# Substitutions in a nanobody against a Lokiarchaeota response regulator

A helix-borne lysine stood out at this site, offering a positive charge beside a leucine and exposed backbone. The target was a signal transduction response regulator, or possibly one domain of it, from a Candidatus Lokiarchaeota archaeon.

Target sequence: MPSIFIVEDDRSIALLYQKFLKLHGFEVIDTATNGAEAVEKFAKFEKKPDLILMDHRMPIKNGMEASKEIIEMDESCHIIFASADKTIKHKALSLGITGFLEKPFSLEKLIEFLNKLFAKTHC

Starting nanobody sequence: QVQLQESGGGLVQPGGSLRLSCAASGSTSGIHGMGWYRQAPGKQRELVAAISIIGDDAYADSVKGRFTISRDNAKNTVYLQMNSLKPEDTAVYYCTALDRREGRDYWGQGTQVTVSS

All structures and outcomes here came from computation, not from binding measurements. Numbering runs sequentially along each chain rather than following an antibody scheme.

Initially, the binder's CDR2 paired Asp56 with that lysine, target Lys89, while CDR3 reached the target loop around Glu75. Each variant was built on the working design, the best so far, and compared with it.

## Ser52Asp + Arg100Lys

The predicted effect of Ser52Asp + Arg100Lys was strongly negative. Binder Ser52 had hydrogen-bonded to the backbone of target Thr98, and Arg100 to that of target Asp74, Glu75 and Cys77. Lysine may not replace arginine's spread of hydrogen-bond donors, but no reliable pose emerged to show this.

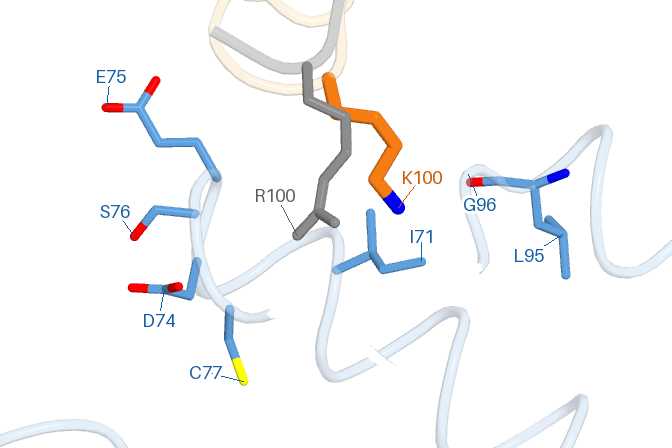
Arg100Lys laid onto the earlier pose near target Asp74, Glu75 and Cys77, with the old side chain gray, the new one orange and target residues blue. Throughout, dashed lines are the polar contacts of just the one model drawn; some don't hold up in repeat predictions, and the text doesn't count them.

## Arg100Ser + Arg101Ser

Arg100Ser + Arg101Ser was predicted to destabilize the complex greatly, leaving its geometry uncertain. Serines were probably too short to reproduce binder Arg100's hydrogen bonds or Arg101's contact with acidic target Glu75.

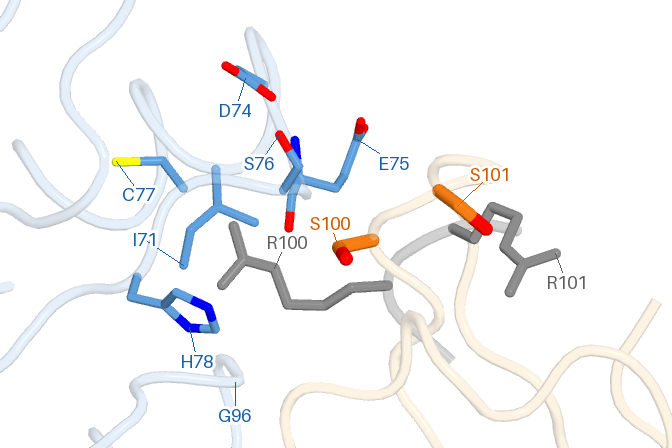
Arg100Ser + Arg101Ser beside target Asp74, Glu75 and Cys77.

## Ala58Arg + Leu98Lys

With Ala58Arg + Leu98Lys, a much weaker binder was expected. Binder Ala58 had rested against target Lys89 and His90, while Leu98 had grazed target Leu95. Added positive charge may have suited neither spot, though the variant could not be placed reliably.

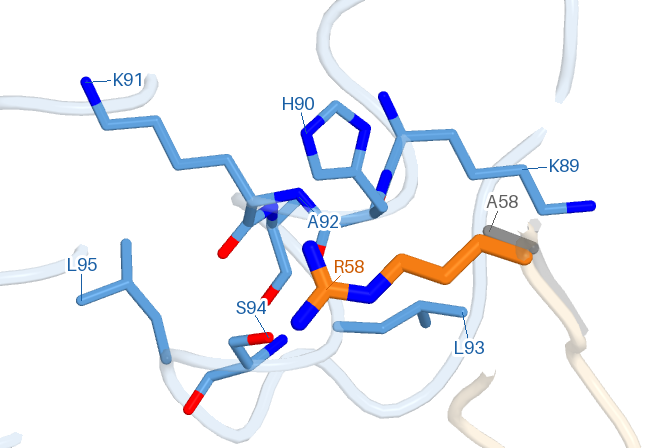
Ala58Arg laid onto the earlier pose near target Lys89 and His90.

## Ile53Gln + Ala58Glu + Arg100Lys + Arg101Glu

Ile53Gln + Ala58Glu + Arg100Lys + Arg101Glu had a large negative predicted effect and no dependable pose. The original residues had met target Thr98, Lys89, His90 and the Glu75 loop. Repulsion between binder Glu101 and target Glu75 was one of several possible causes.

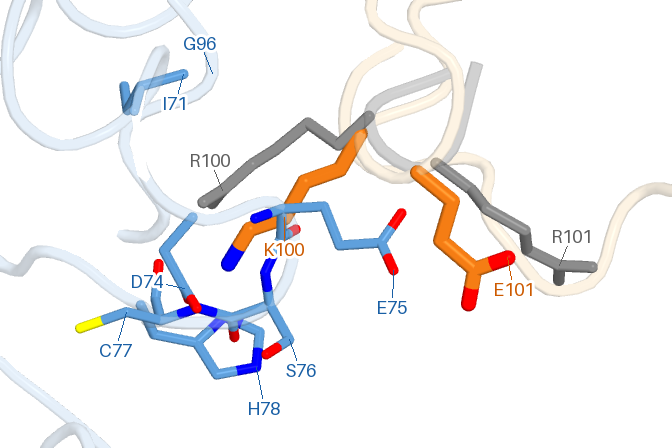
Arg100Lys + Arg101Glu laid onto the earlier pose near target Asp74 and Glu75.

## His32Val + Ser52Ala

His32Val + Ser52Ala was expected to give a far weaker binder, and its placement was unresolved. Binder His32 had only brushed the target. Alanine lacks the hydroxyl that let Ser52 bond to target Thr98, a plausible but unisolated cause.

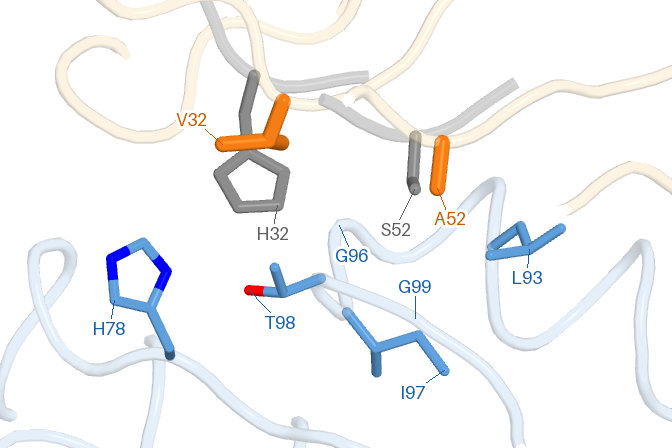
His32Val + Ser52Ala near target His78, Gly96 and Thr98.

## Ser52Asp + Ile53Met

Severe destabilization was predicted for Ser52Asp + Ile53Met, with no trustworthy arrangement of the chains. Both original residues had lain against target Thr98. Aspartate, normally charged and unable to donate a hydrogen bond, may have been a poor partner for that backbone.

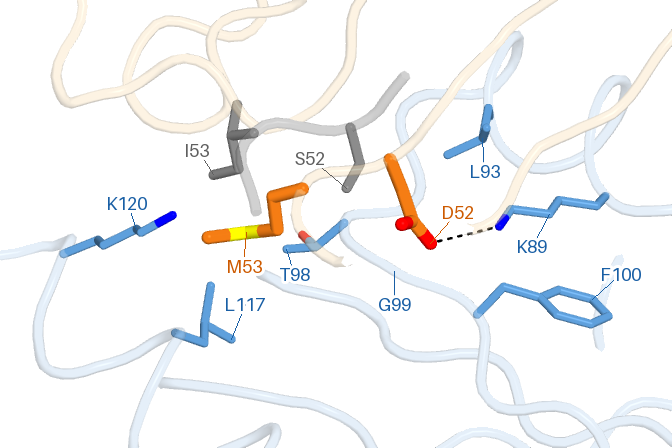
Ser52Asp + Ile53Met near target Thr98 and Gly99.

## His32Trp + Ser52Trp

For His32Trp + Ser52Trp, the predicted effect was strongly negative, so the starting sequence remained the working design. No convincing pose formed. Bulky rings may have crowded target Thr98, which the binder's small serine had approached closely.

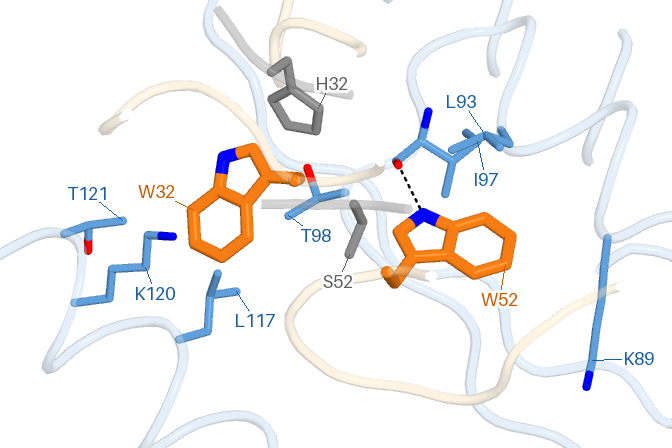
His32Trp + Ser52Trp near target Leu93, Thr98 and Leu117.

## Ala50Leu + Gly55Glu

Ala50Leu + Gly55Glu was predicted to stabilize the complex greatly and became the working design. Binder Ala50 had scarcely reached target Leu93, whereas leucine nestled against His90, Leu93 and Ser94 on that helix. Binder position 55 made no lasting contact before or after. Fuller packing was the visible explanation, but a contribution from glutamate could not be excluded.

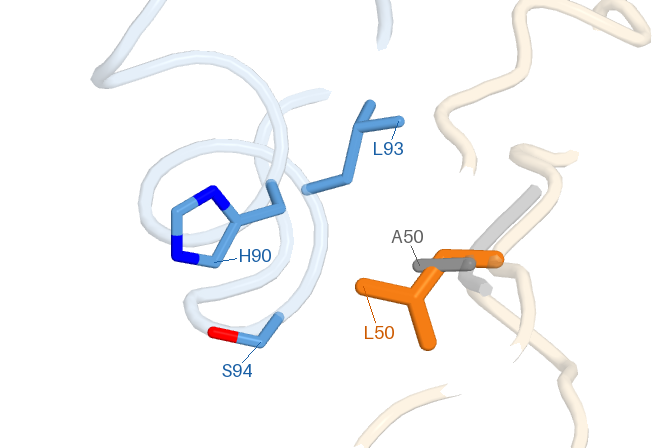
Ala50Leu beside target His90, Leu93 and Ser94.

## Gly33Thr + Ala58Gly

Gly33Thr + Ala58Gly had a positive predicted effect and was carried forward. Where binder Gly33 had lacked a steady partner, threonine touched target Leu93 and hydrogen-bonded to its backbone. Binder Gly58 kept only glancing contacts, and Arg100 gained packing against target Gly96. The new hydrogen bond may have outweighed the loss of alanine's packing.

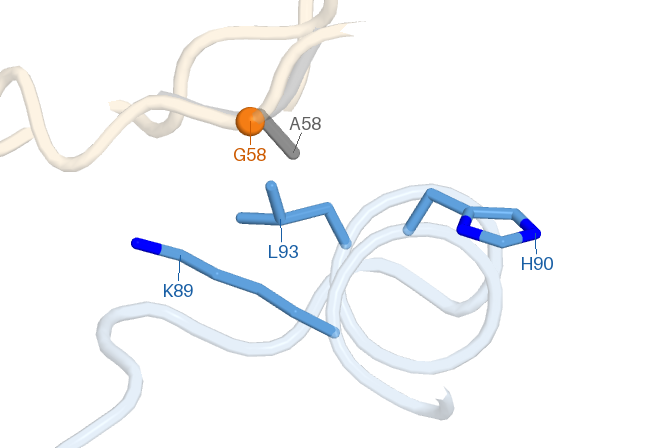
Ala58Gly beside target Lys89, His90 and Leu93.

## Ile53Leu + Arg100Gln

A far weaker binder was expected from Ile53Leu + Arg100Gln, whose pose was undetermined. Leucine changed the branching next to target Thr98. Glutamine, neutral and shorter than arginine, probably could not maintain the bonds to the target backbone at Asp74, Glu75, Cys77 and Gly96.

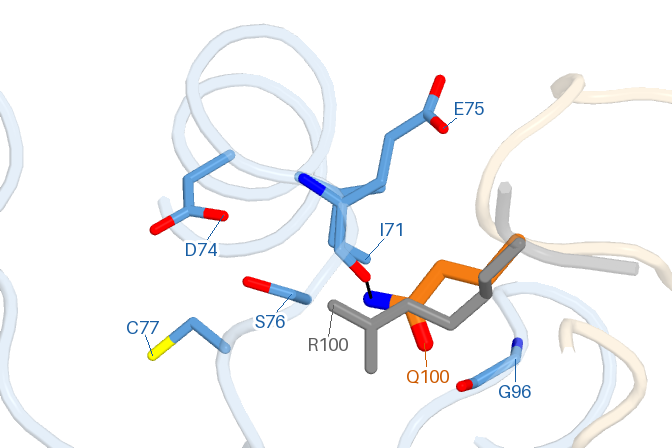
Arg100Gln near target Asp74, Glu75, Cys77 and Gly96.

## Leu50Ala + Gly58Ala + Leu98Pro + Asp99Asn

Leu50Ala + Gly58Ala + Leu98Pro + Asp99Asn was predicted to destabilize the complex substantially. Binder Ala50 retained only target Leu93, while Ile53 and Arg100 lost packing against target Thr98 and Gly96, respectively. However, binder Ala58 and Pro98 gained packing, Asn99 stayed off the interface, and Glu55 formed a salt bridge with target Lys120. These mixed changes did not explain so large a decline.

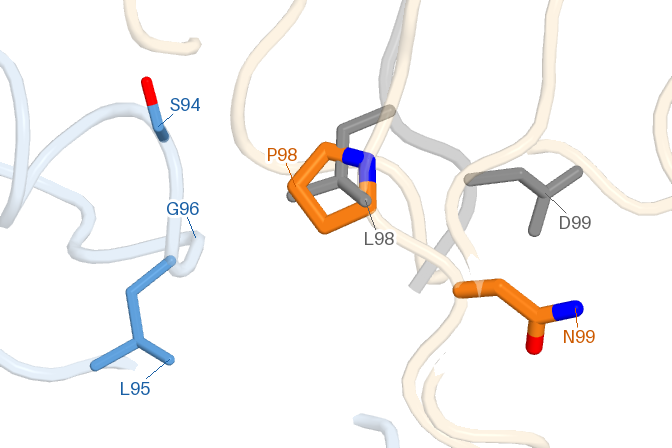
Leu98Pro + Asp99Asn near target Ser94, Leu95 and Gly96.

## Ile53Val + Gly58Pro

Ile53Val + Gly58Pro had a sharply negative predicted effect. Valine shortened the side chain facing target Thr98, and proline may have strained CDR2 near target Lys89. Without a credible pose, both explanations stayed speculative.

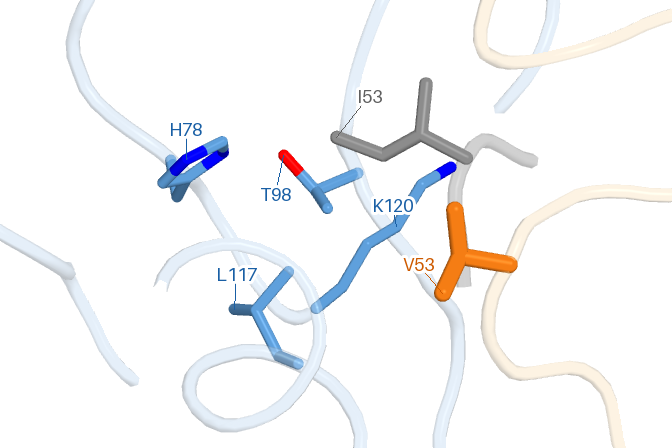
Ile53Val near target His78, Thr98 and Leu117.

## Asp57Trp + Arg101Phe

Asp57Trp + Arg101Phe was expected to make a weaker binder. Binder Trp57 kept the backbone hydrogen bond to target Lys89, and Phe101 still leaned on target Glu75, so contacts alone gave no explanation. Both substitutions removed a charge complementary to the target partner, which may have mattered.

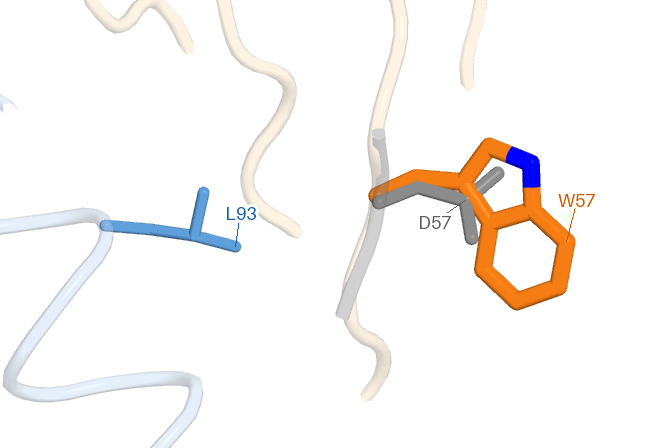
Asp57Trp near target Leu93.

## Thr33Ser + Leu50Ala + Asp57Glu + Gly103Leu

Thr33Ser + Leu50Ala + Asp57Glu + Gly103Leu was predicted to stabilize the complex and became the working design. Binder Ser33 bonded to the backbone of target Ser94 as well as Leu93. Unlike glycine, binder Leu103 reached target Ile71 and Glu72, while Glu57 preserved its charge and its backbone bond to target Lys89.

Binder Ala50 now met the same helix residues as leucine had, and Leu47 gained target Lys91 and Ser94, suggesting a closer fit. Binder Ile54 exchanged packing against target Phe113 and Lys116 for a backbone bond to Lys120, and binder Ile53 lost target Thr98. No single substitution could be credited.

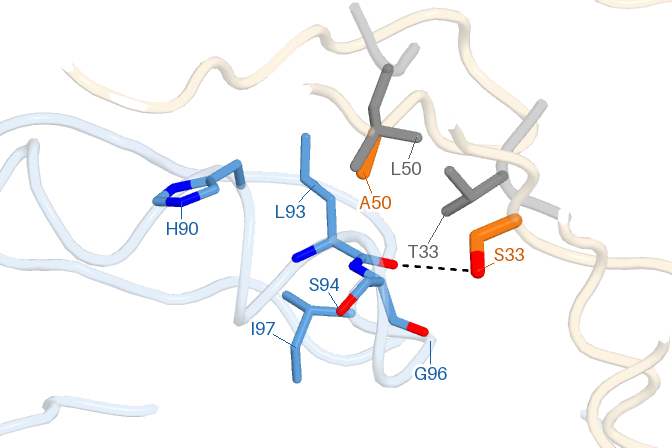
Thr33Ser + Leu50Ala beside target His90, Leu93 and Ser94.

## Ser33Phe + Asp56Trp + Gly58Ile + Tyr59Leu

The predicted effect of Ser33Phe + Asp56Trp + Gly58Ile + Tyr59Leu was heavily negative, with no settled pose. Aromatic rings replaced binder Ser33's hydroxyl and the Asp56 carboxylate that had paired with target Lys89. Binder Gly58 and Tyr59 had only skimmed the helix. Lost polar bonds and added bulk were both plausible causes.

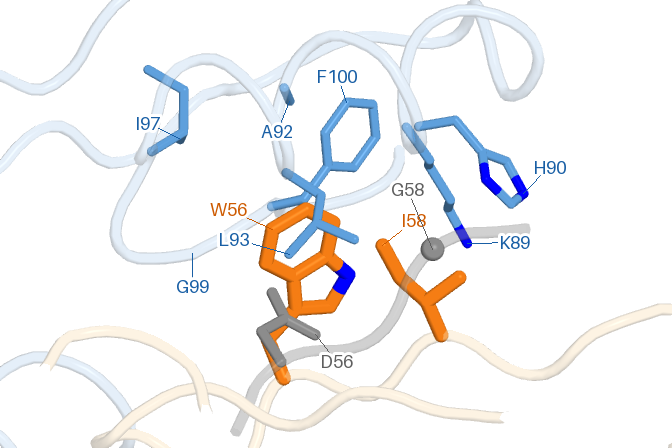
Asp56Trp + Gly58Ile near target Lys89, Leu93 and Phe100.

## Gly58Leu + Leu98Val

Gly58Leu + Leu98Val was predicted to destabilize the complex and was not kept. Binder Leu58 pressed against target Lys89, His90 and Leu93, position 98 shifted from target Leu95 to Ser94, and binder Tyr37 gained a hydrogen bond to target His90. Meanwhile, binder His32 and Ser33 lost their bonds to target Thr98 and Ser94, respectively. The new packing may have displaced CDR1.

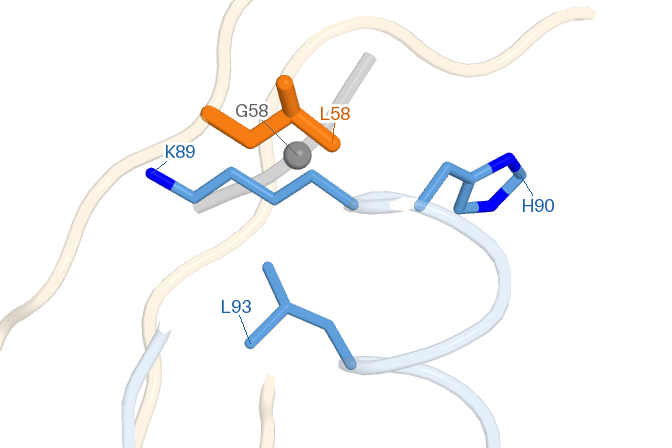
Gly58Leu beside target Lys89, His90 and Leu93.

## Gly33Ser + Gly55Glu + Asp57Glu + Ala58Gly + Gly103Leu

The best design overall carried these net substitutions. Its interface was modelled with confidence, and it was expected to be a much stronger binder than the starting nanobody.

Final sequence: QVQLQESGGGLVQPGGSLRLSCAASGSTSGIHSMGWYRQAPGKQRELVAAISIIEDEGYADSVKGRFTISRDNAKNTVYLQMNSLKPEDTAVYYCTALDRRELRDYWGQGTQVTVSS

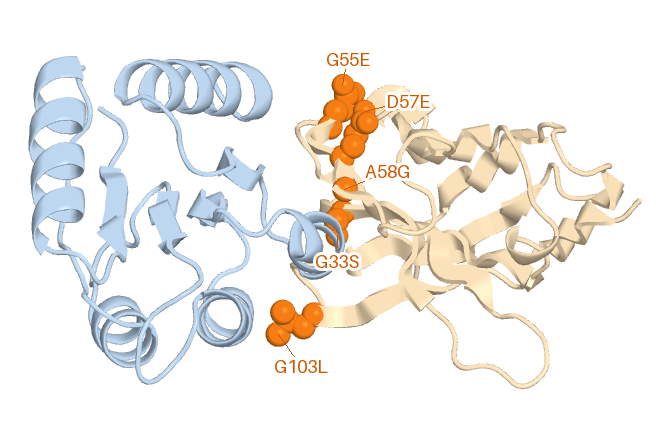
The final complex, with the target pale blue, the binder pale orange and side chains that differ from the start as orange spheres.

## What this target wants from a binder

The predictions favored side chains that hydrogen-bond to exposed target backbone: a small hydroxyl at binder position 33 for target Leu93 and Ser94, serine at 52 for target Thr98, and arginine at 100 for the target's Glu75 loop. They also favored complementary charges, with binder Asp56 and an acidic residue 57 near target Lys89, and Arg101 at target Glu75.

Nonpolar binder residues surrounded these bonds. Leu47 and Ala50 covered the target's His90 helix, Ile54 met target Leu117, Leu98 met target Leu95, and Leu103 reached target Ile71. Binder position 50 accepted leucine or alanine depending on context, while 58 fared best when small.

The predictions disfavored variants that replaced binder Ser52, Arg100 or Arg101, put aromatic rings in place of polar contacts, or placed bulk or proline at 58. Because substitutions always came in groups, these preferences for individual positions remained inferences.